# Reading an antibody interface on a DUF4873 domain

## The target and its site

The target is a DUF4873 domain-containing protein from Nocardia; DUF marks a domain family whose function is not yet known. The binder is an antibody Fv, a heavy and a light variable domain. Binder residues carry the prefix H: or L:, target residues are called the target's, and numbering runs sequentially along each chain.

Target sequence: MTDYDYVGPATVTVGGRDIAVELVLRGHFQGIDGIYRWYGRIRPNPELATAVGDRAEGTVETSFGTAAAVFGDLDFWDRYRVSGRSTPPFFVPKCLADLDDPATTG

Starting design: VH: QVQLQQSGADLVRPGASVKLSCTASGFTFTNNDMHWVKQRPEQGLEWIGRIDPKTGKTKYAPKFQDKATLTADTSSNTAYLQLSSLTSEDTAVYYCGRIQGDASWGQGTTLTVSS VL: DIVMTQSQKLMSTSVGDRVSITCKASQIINNLLAWYQQKPGQSPKPLIYLASNRYTGVPDRFTGSGSGTDFTLTINNVQSDDLADYFCLQLYSLPLTFGAGTKLELK

Here is the predicted structure of the unmutated complex.
Amino acid sequence: MTDYDYVGPATVTVGGRDIAVELVLRGHFQGIDGIYRWYGRIRPNPELATAVGDRAEGTVETSFGTAAAVFGDLDFWDRYRVSGRSTPPFFVPKCLADLDDPATTG
Amino acid sequence: QVQLQQSGADLVRPGASVKLSCTASGFTFTNNDMHWVKQRPEQGLEWIGRIDPKTGKTKYAPKFQDKATLTADTSSNTAYLQLSSLTSEDTAVYYCGRIQGDASWGQGTTLTVSS
Amino acid sequence: DIVMTQSQKLMSTSVGDRVSITCKASQIINNLLAWYQQKPGQSPKPLIYLASNRYTGVPDRFTGSGSGTDFTLTINNVQSDDLADYFCLQLYSLPLTFGAGTKLELK
Repeated sequence: MTDYDYVGPATVTVGGRDIAVELVLRGHFQGIDGIYRWYGRIRPNPELATAVGDRAEGTVETSFGTAAAVFGDLDFWDRYRVSGRSTPPFFVPKCLADLDDPATTG
Repeated sequence: QVQLQQSGADLVRPGASVKLSCTASGFTFTNNDMHWVKQRPEQGLEWIGRIDPKTGKTKYAPKFQDKATLTADTSSNTAYLQLSSLTSEDTAVYYCGRIQGDASWGQGTTLTVSS
Repeated sequence: DIVMTQSQKLMSTSVGDRVSITCKASQIINNLLAWYQQKPGQSPKPLIYLASNRYTGVPDRFTGSGSGTDFTLTINNVQSDDLADYFCLQLYSLPLTFGAGTKLELK
């Protein structure tokens, strides 16, 4: 079993541009606040690099659906970190509790 | 509890249009794309498309591009599937569902197109 | 479009048997494959996600395996409650595509 919750293609939207990428994602409930947090790495992509720069906000879309995301923190292998909270762009089993962000549902 | 409540069965004439509804509760409607699926006994399950309720952005399977229109009303937490220029081929059960975060499906709406 | 092929349309079995239902993708889809169960008059019910993980509440006699293009749903010790249609769904790319289904019936 891999340690990832999603491995596959995605479309990243940043600055009005849709960019096809390959990425890996995983998530967990952060113990202290109970908010589901998800994150991963995007395979090197030159088009993405011109769109993101140091940091950008946008969305990640997979075949499952779309989620708001933040992009940045380029690593040694030129992979951007992607992260978000609450409902991710992949499946999470029910038994992992409520995924909704209290701030957005309130 | 998560619930997707679909509109009741409908009988319509060829050439007409119909709008099917799917009302969500128990999760944040705007954070979950809504998918629509058509089921016929001999053709199985076919994905129609999906809508991001927050932005209204849609994606359609090519065969439904000119048949289906997906919309969402965030004030009522309701997604809609509109089918135009109905023919007997549109006779089917239609499901709404989400697969992002959790897998939840509505109970299905039976549409019958008959002269 | 990614074609999902379930070569067996109908499988006859007996209570207590071991049954394997196969699904083949027309291209590599990693492990982005789900299995669903459907009984007459009901919505599809998820069984397996990410090719091999059981959804909560699914009995452990249901086992998913495979990756890439070839996937298998195995039902050990078949029970009468398991008699249903089974279909796979690829979640790699749009449009989402389903296998045509395999009906499991009592011999």

The site combines strand and loop. Its center is the target's stretch from Glu61 to Thr66, with Phe64 as a greasy patch and Glu61 as a negative charge. On one side lie the target's Asp5 to Pro9, with Asp18 also in reach; on the other, the loop from Ser86 to Lys94, rich in proline and phenylalanine.

In the starting model, H:Arg50 forms a salt bridge with the target's Glu61, H:Lys57 pairs with Asp18, and H:Gln100 reaches Thr66 and Pro88. L:Leu32 and L:Leu91 cover Phe64, while L:Tyr49 and L:Tyr55 rest on Phe91.

Nobody has measured binding here: the structures and the outcomes are all computed predictions. Each design below is compared with the best design so far.

## The central strand, from both chains

The first design pairs H:Asp33 to Ser with L:Leu94 to Arg. H:Asp33, in CDR-H1, sits against the target's Gly65 and hydrogen-bonds to Thr66, both backbone and side chain. L:Leu94, in CDR-L3, rests on Ser63. It would seem that this pair leaves predicted affinity for the target about where it was, so the starting design stays the reference. H:Ser33 keeps only the bond to Thr66's backbone, while L:Arg94 gains a salt bridge with Glu61. That new charge pairing may offset what the smaller serine gives up.

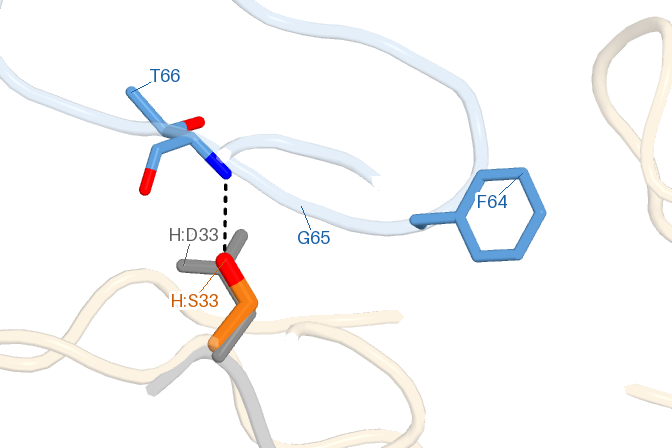
Close-up of H:Asp33 to Ser near the target's Phe64, Gly65 and Thr66, with the old side chain gray, the new one orange and the target's residues blue. Here and below, any dashes link polar atoms that lie close in one sampled model; the text counts only contacts that most of the models share.

Next comes H:Arg50 to Asn, in CDR-H2. The arginine packs against the target's Glu61, forms a salt bridge with it, and hydrogen-bonds to the backbone of Thr62 and Ser63. If the binder is given this edit, it will likely bind the target much worse, by prediction; the edit is dropped. The model no longer settles on a trustworthy placement. Asparagine is shorter and uncharged, so it cannot replace the salt bridge, which is probably a large part of the loss.

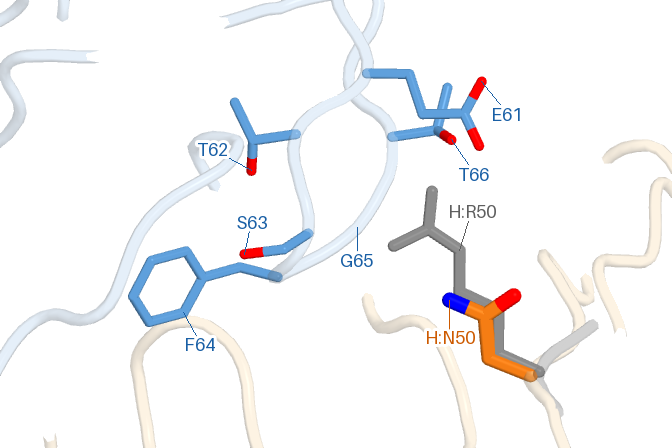
H:Arg50 to Asn, laid onto the earlier design's pose, beside the target's Glu61, Thr62, Ser63, Phe64, Gly65 and Thr66.

Two light-chain edits follow together: L:Asn30 to Val and L:Leu94 to Tyr. L:Asn30, in CDR-L1, hydrogen-bonds to the backbone of the target's Val7, and L:Leu94 rests on Ser63. I'd call the pair a clear loser for binding the target, as predicted, and it is not kept. Again no reliable pose emerges, so there are no new contacts to read. Valine's side chain cannot hydrogen-bond, which may contribute, but nothing here separates the two edits.

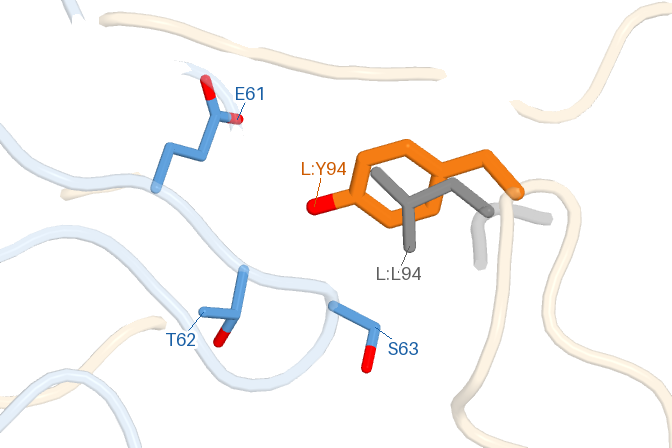
L:Leu94 to Tyr, laid onto the earlier design's pose, with the target's Glu61, Thr62 and Ser63.

## The heavy chain's third loop and outer edge

The next design changes H:Gly101 to Ser and H:Ala103 to Trp, both in CDR-H3. H:Gly101 makes backbone-to-backbone hydrogen bonds with the target's Phe90 and Val92; H:Ala103 only grazes Phe91. It would seem that the two edits leave predicted affinity where it was, and the starting design remains the best design so far. H:Ser101 loses its backbone bonds and keeps slight contact with Val92 and Pro93. H:Trp103 now packs on Phe91. An aromatic gain may be balancing a polar loss.

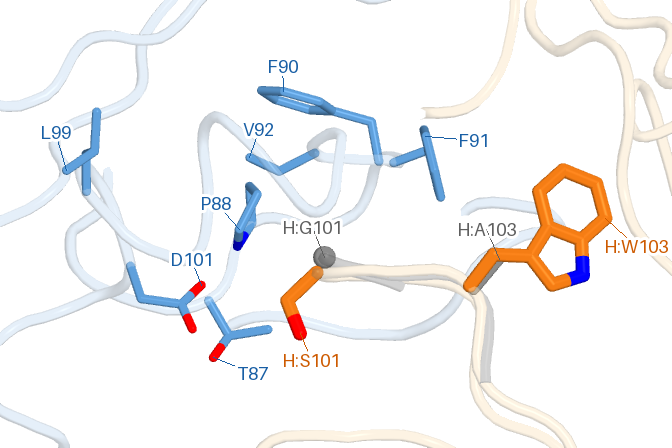
H:Gly101 to Ser and H:Ala103 to Trp, with the target's Thr87, Pro88, Phe90, Phe91, Val92, Leu99 and Asp101.

Farther out, H:Asn31 becomes Gln in CDR-H1 and H:Lys59 becomes Trp in CDR-H2. The old asparagine makes only light contact with the target's Thr66, Thr87 and Thr104, and the old lysine little more than brushes Glu61. If the binder is given both edits, it will likely bind the target better, by prediction; they are carried forward together. H:Gln31 hydrogen-bonds to Thr87 and Thr104, and H:Trp59 packs on Glu61. Longer reach and a broader surface plausibly help, though the credit cannot be divided.

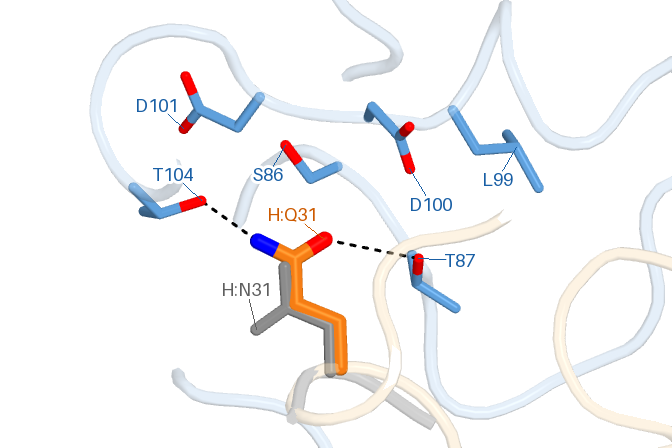
H:Asn31 to Gln, with the target's Ser86, Thr87, Leu99, Asp100, Asp101 and Thr104.

## Around Phe64

With those edits in place, a design changes H:Asp33 to Gln and L:Leu96 to Arg. H:Asp33 now touches the target's Gly65 and Thr66 and keeps its hydrogen bonds to Thr66. L:Leu96, in CDR-L3, has only a marginal contact with Ser63. I'd call this pair a heavy loser for binding the target, on prediction, and it is set aside. The model finds no dependable pose. Glutamine is longer than aspartate and lacks its charge, while arginine brings a charge to a greasy position; either could be at fault.

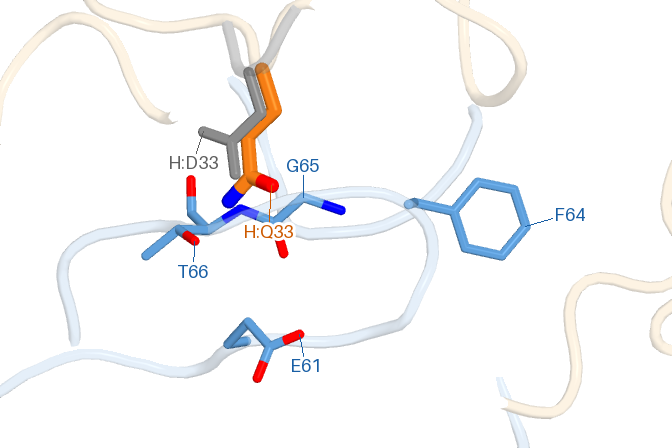
H:Asp33 to Gln, laid onto the earlier design's pose, with the target's Glu61, Phe64, Gly65 and Thr66.

Another light-chain pair is L:Leu32 to Met and L:Tyr92 to Gly. L:Leu32, in CDR-L1, packs on the target's Tyr6 and Phe64; L:Tyr92, in CDR-L3, covers Pro9. It would seem that the pair leaves predicted affinity far lower, and the best design so far is unchanged. The placement becomes unreliable. Glycine has no side chain with which to cover Pro9, a likely weakness, but the methionine may share the blame.

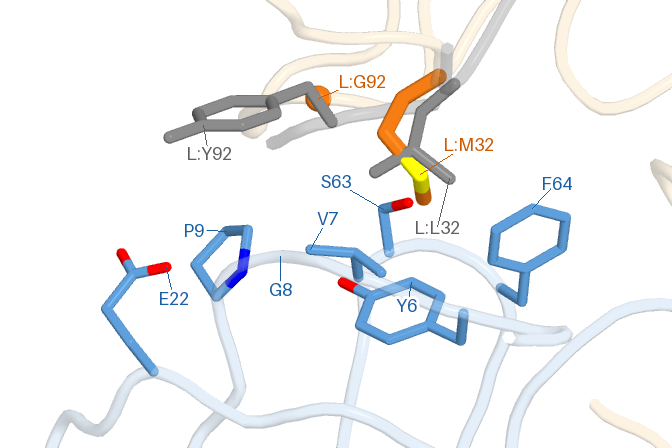
L:Leu32 to Met and L:Tyr92 to Gly, laid onto the earlier design's pose, with the target's Tyr6, Val7, Gly8, Pro9, Glu22, Ser63 and Phe64.

H:Arg50 is then changed to Val, alongside H:Ala103 to Ile. The arginine still holds the target's Glu61 by a salt bridge, packs on Gly65 and bonds to Thr62's backbone; the alanine lightly touches Phe91. If the binder is given these edits, it will likely bind the target much worse, by prediction, so neither is kept. No steady pose remains. Valine, like asparagine before it, cannot answer Glu61's charge, though the isoleucine's part is unknown.

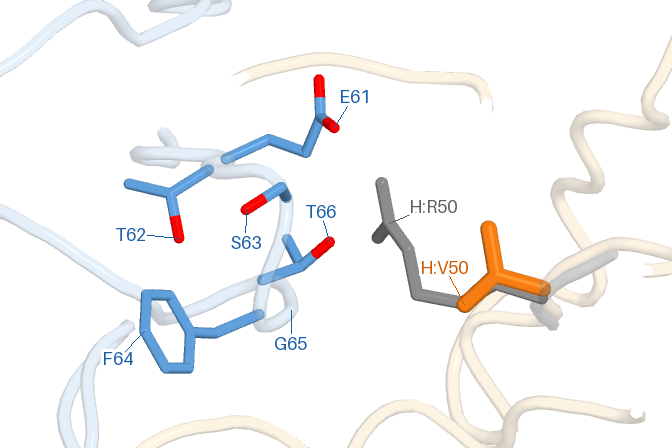
H:Arg50 to Val, laid onto the earlier design's pose, with the target's Glu61, Thr62, Ser63, Phe64, Gly65 and Thr66.

Next, H:Gly26 becomes Ala and L:Leu32 becomes Phe. H:Gly26, in CDR-H1, has no lasting contact with the target; L:Leu32 covers Tyr6 and Phe64. I'd call the pair a severe loser for binding the target, again a prediction, and it is rejected. L:Phe32 still covers Tyr6 and Phe64, but the whole pose shifts. H:Gln31 loses Thr87, and H:Asp33 loses Gly65 and the backbone of Thr66, while H:Lys57 and H:Trp59 gain contacts with Glu61. The larger phenylalanine may push the binder out of register, but the pair does not prove it.

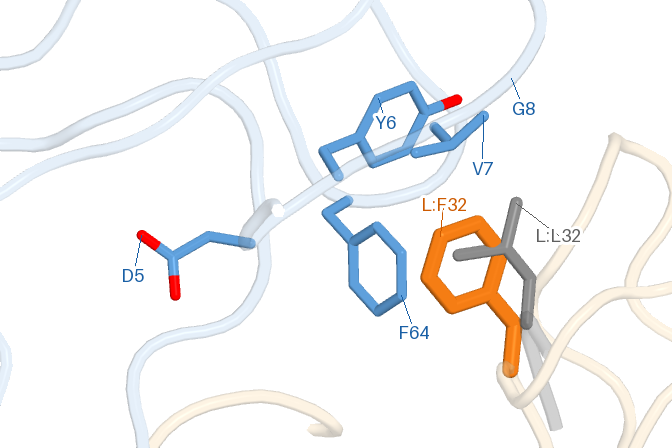
L:Leu32 to Phe, with the target's Asp5, Tyr6, Val7, Gly8 and Phe64.

## The heavy chain's loops again

A single edit comes next: H:Asp52 to Asn, in CDR-H2. The aspartate makes only faint contact with the target's Thr66. It would seem that this edit leaves predicted affinity higher, and it joins the best design so far. H:Asn52 touches Thr66 just as faintly, while H:Trp59 gains a hydrogen bond to Glu61. Removing a negative charge from a binder that faces an acidic patch may help, but the direct contacts say little.

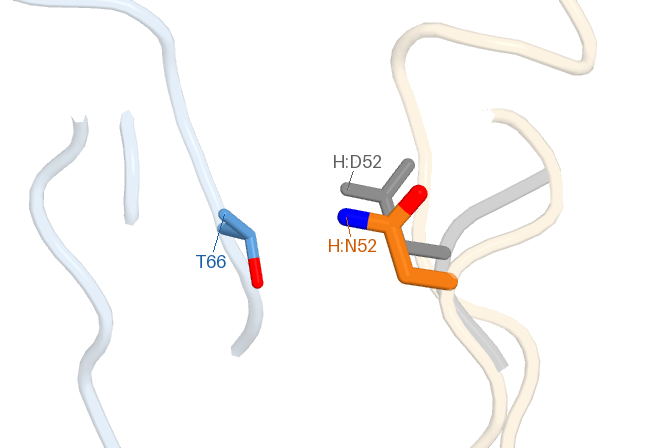
H:Asp52 to Asn beside the target's Thr66.

H:Asp33 changes again, alone this time, to Tyr. It still packs on the target's Gly65 and Thr66 and hydrogen-bonds to Thr66's backbone and side chain. If the binder is given this edit, it will likely bind the target far worse, by prediction, and the aspartate stays. The model offers no dependable pose. Tyrosine is much bulkier and uncharged, so it probably does not fit where the small acid does.

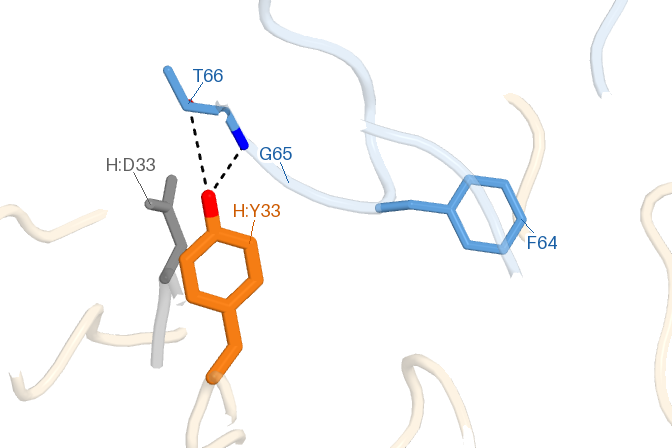
H:Asp33 to Tyr, with the target's Phe64, Gly65 and Thr66.

In CDR-H3, H:Asp102 becomes Thr. The aspartate makes slight contact with the target's Phe91, Val92 and Lys94. I'd call this edit a winner for binding the target, as predicted, and it is carried forward. H:Thr102 touches the same three residues just as lightly. Nearby, H:Asn32 now packs on Thr87, while H:Gln31 loses its hydrogen bond there. These contacts do not clearly explain the gain.

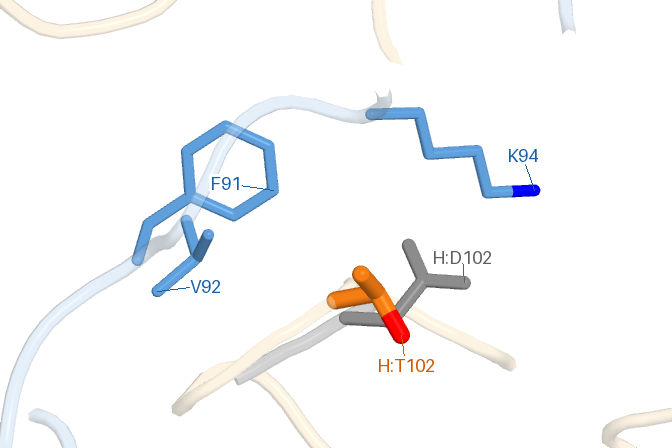
H:Asp102 to Thr, with the target's Phe91, Val92 and Lys94.

## The light-chain face and the Asp33 pocket

L:Leu96 to Arg now appears by itself. The leucine has only a light touch on the target's Ser63. It would seem that this edit leaves predicted affinity much lower, and it is not kept. L:Arg96 does hydrogen-bond to Ser63's backbone, yet contacts vanish elsewhere: H:Asn32 with Thr87, H:Lys57 with Asp18, and L:Leu32 with Phe64. A large charged side chain probably disturbs this tight, greasy area more than its new bond repays.

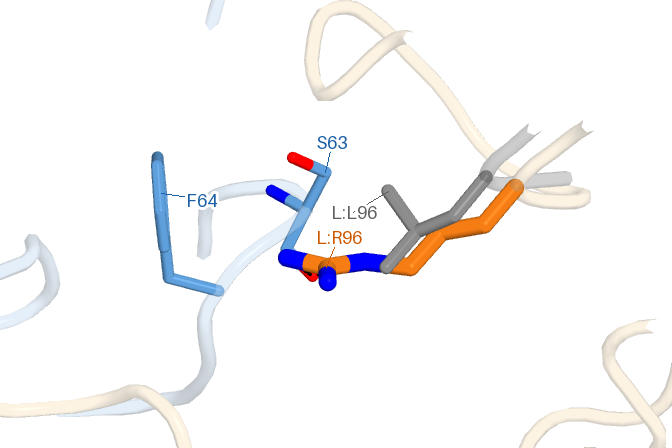
L:Leu96 to Arg, with the target's Ser63 and Phe64.

L:Tyr55 to Val falls in CDR-L2, where the tyrosine packs on the target's Phe91. If the binder is given this edit, it will likely bind the target no differently, by prediction, and the tyrosine is retained. L:Val55 has no lasting contact with the target, and L:Tyr49 loses its hold on Pro93. The smaller side chain explains the lost contact with Phe91, which seems to matter little to the prediction.

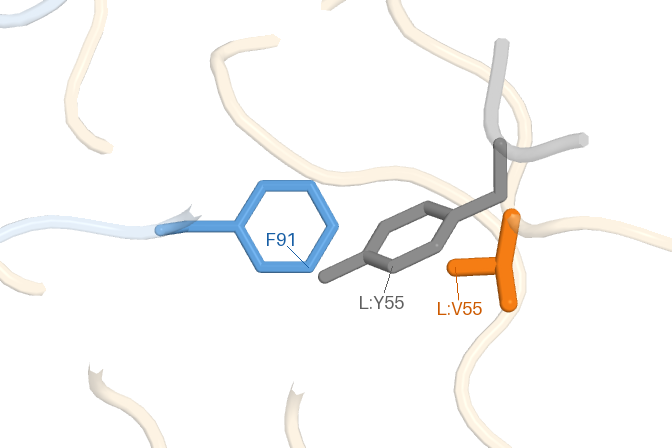
L:Tyr55 to Val beside the target's Phe91.

H:Asp33 to Ser returns, now without a partner. The aspartate packs on the target's Gly65 and Thr66 and makes its hydrogen bonds to Thr66. I'd call this edit a loser for binding the target, by prediction, though a less drastic one than tyrosine; the aspartate stays. H:Ser33 keeps the bond to Thr66's backbone but loses the rest. Serine is small and polar but uncharged, so it likely does only part of aspartate's job.

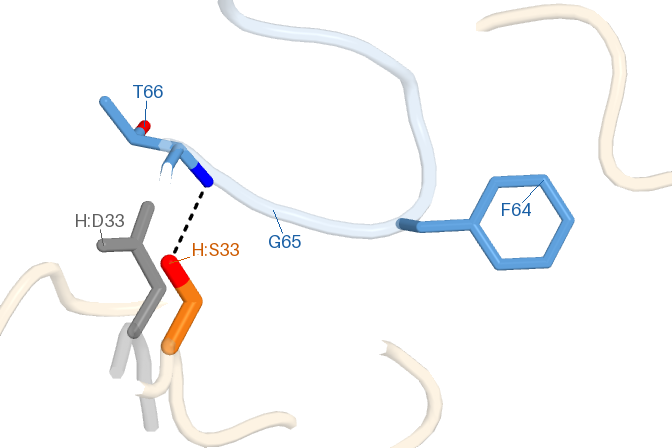
H:Asp33 to Ser in the later design, with the target's Phe64, Gly65 and Thr66.

L:Tyr92 to Ile tests the side chain that rests on the target's Pro9. It would seem that this edit leaves predicted affinity where it was, so the tyrosine stays. L:Ile92 also packs on Pro9. A greasy side chain of fair size appears sufficient here, aromatic or not.

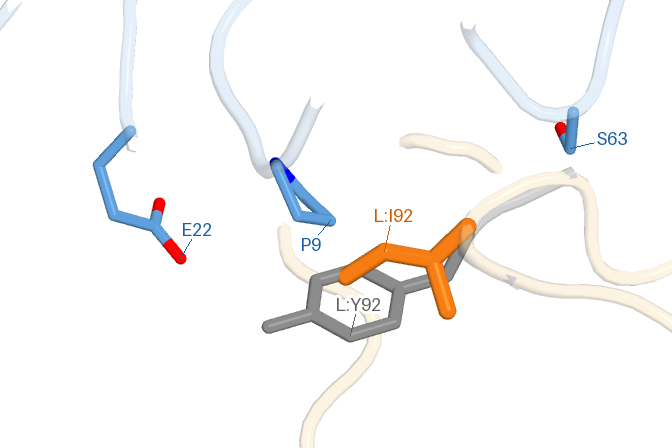
L:Tyr92 to Ile, with the target's Pro9, Glu22 and Ser63.

## The complex that emerges

The overall best design carries H:Asn31 to Gln, H:Lys59 to Trp, H:Asp52 to Asn and H:Asp102 to Thr. It is predicted to bind far better than the starting design, and its modelled interface is confident.

Final design: VH: QVQLQQSGADLVRPGASVKLSCTASGFTFTQNDMHWVKQRPEQGLEWIGRINPKTGKTWYAPKFQDKATLTADTSSNTAYLQLSSLTSEDTAVYYCGRIQGTASWGQGTTLTVSS VL: DIVMTQSQKLMSTSVGDRVSITCKASQIINNLLAWYQQKPGQSPKPLIYLASNRYTGVPDRFTGSGSGTDFTLTINNVQSDDLADYFCLQLYSLPLTFGAGTKLELK

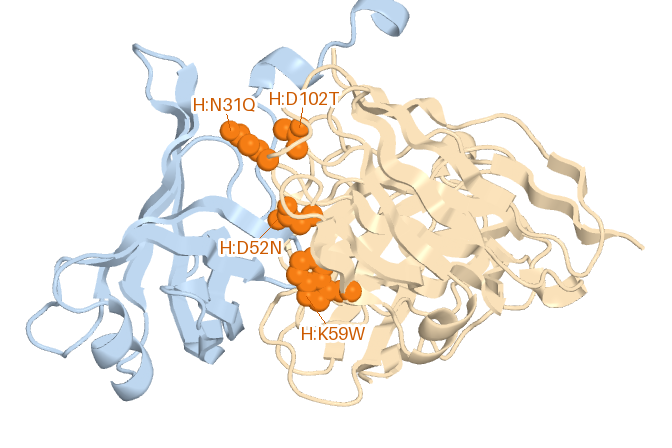
The whole final complex, target pale blue and binder pale orange, with the side chains that differ from the start shown as orange spheres.

## What this target wants from a binder

The predictions favor a positive charge facing the target's Glu61. H:Arg50 supplies it, and both uncharged replacements fare far worse, although valine arrived with a second edit. Beside it, H:Asp33 suits Gly65 and Thr66: a small acid is favored, serine alone costs something, and tyrosine costs much more. Glutamine also fails, but in company with L:Leu96 to Arg, which is damaging alone.

Around Phe64, the predictions favor greasy light-chain residues. Keep L:Leu96 uncharged. Keep L:Leu32 too, more tentatively, since methionine and phenylalanine were each tried only beside another edit. Over Pro9, tyrosine and isoleucine look interchangeable; glycine is a doubtful choice, tested only in a pair.

The rim is where improvement appears. Glutamine at H:31 and tryptophan at H:59 are favored as a pair, and replacing the acids at H:52 and H:102 with neutral polar residues is favored at each position. L:Tyr55 seems to have freedom to change. The general lesson is to protect the charged and greasy center, and to look for gains among edge residues that hardly touch the target.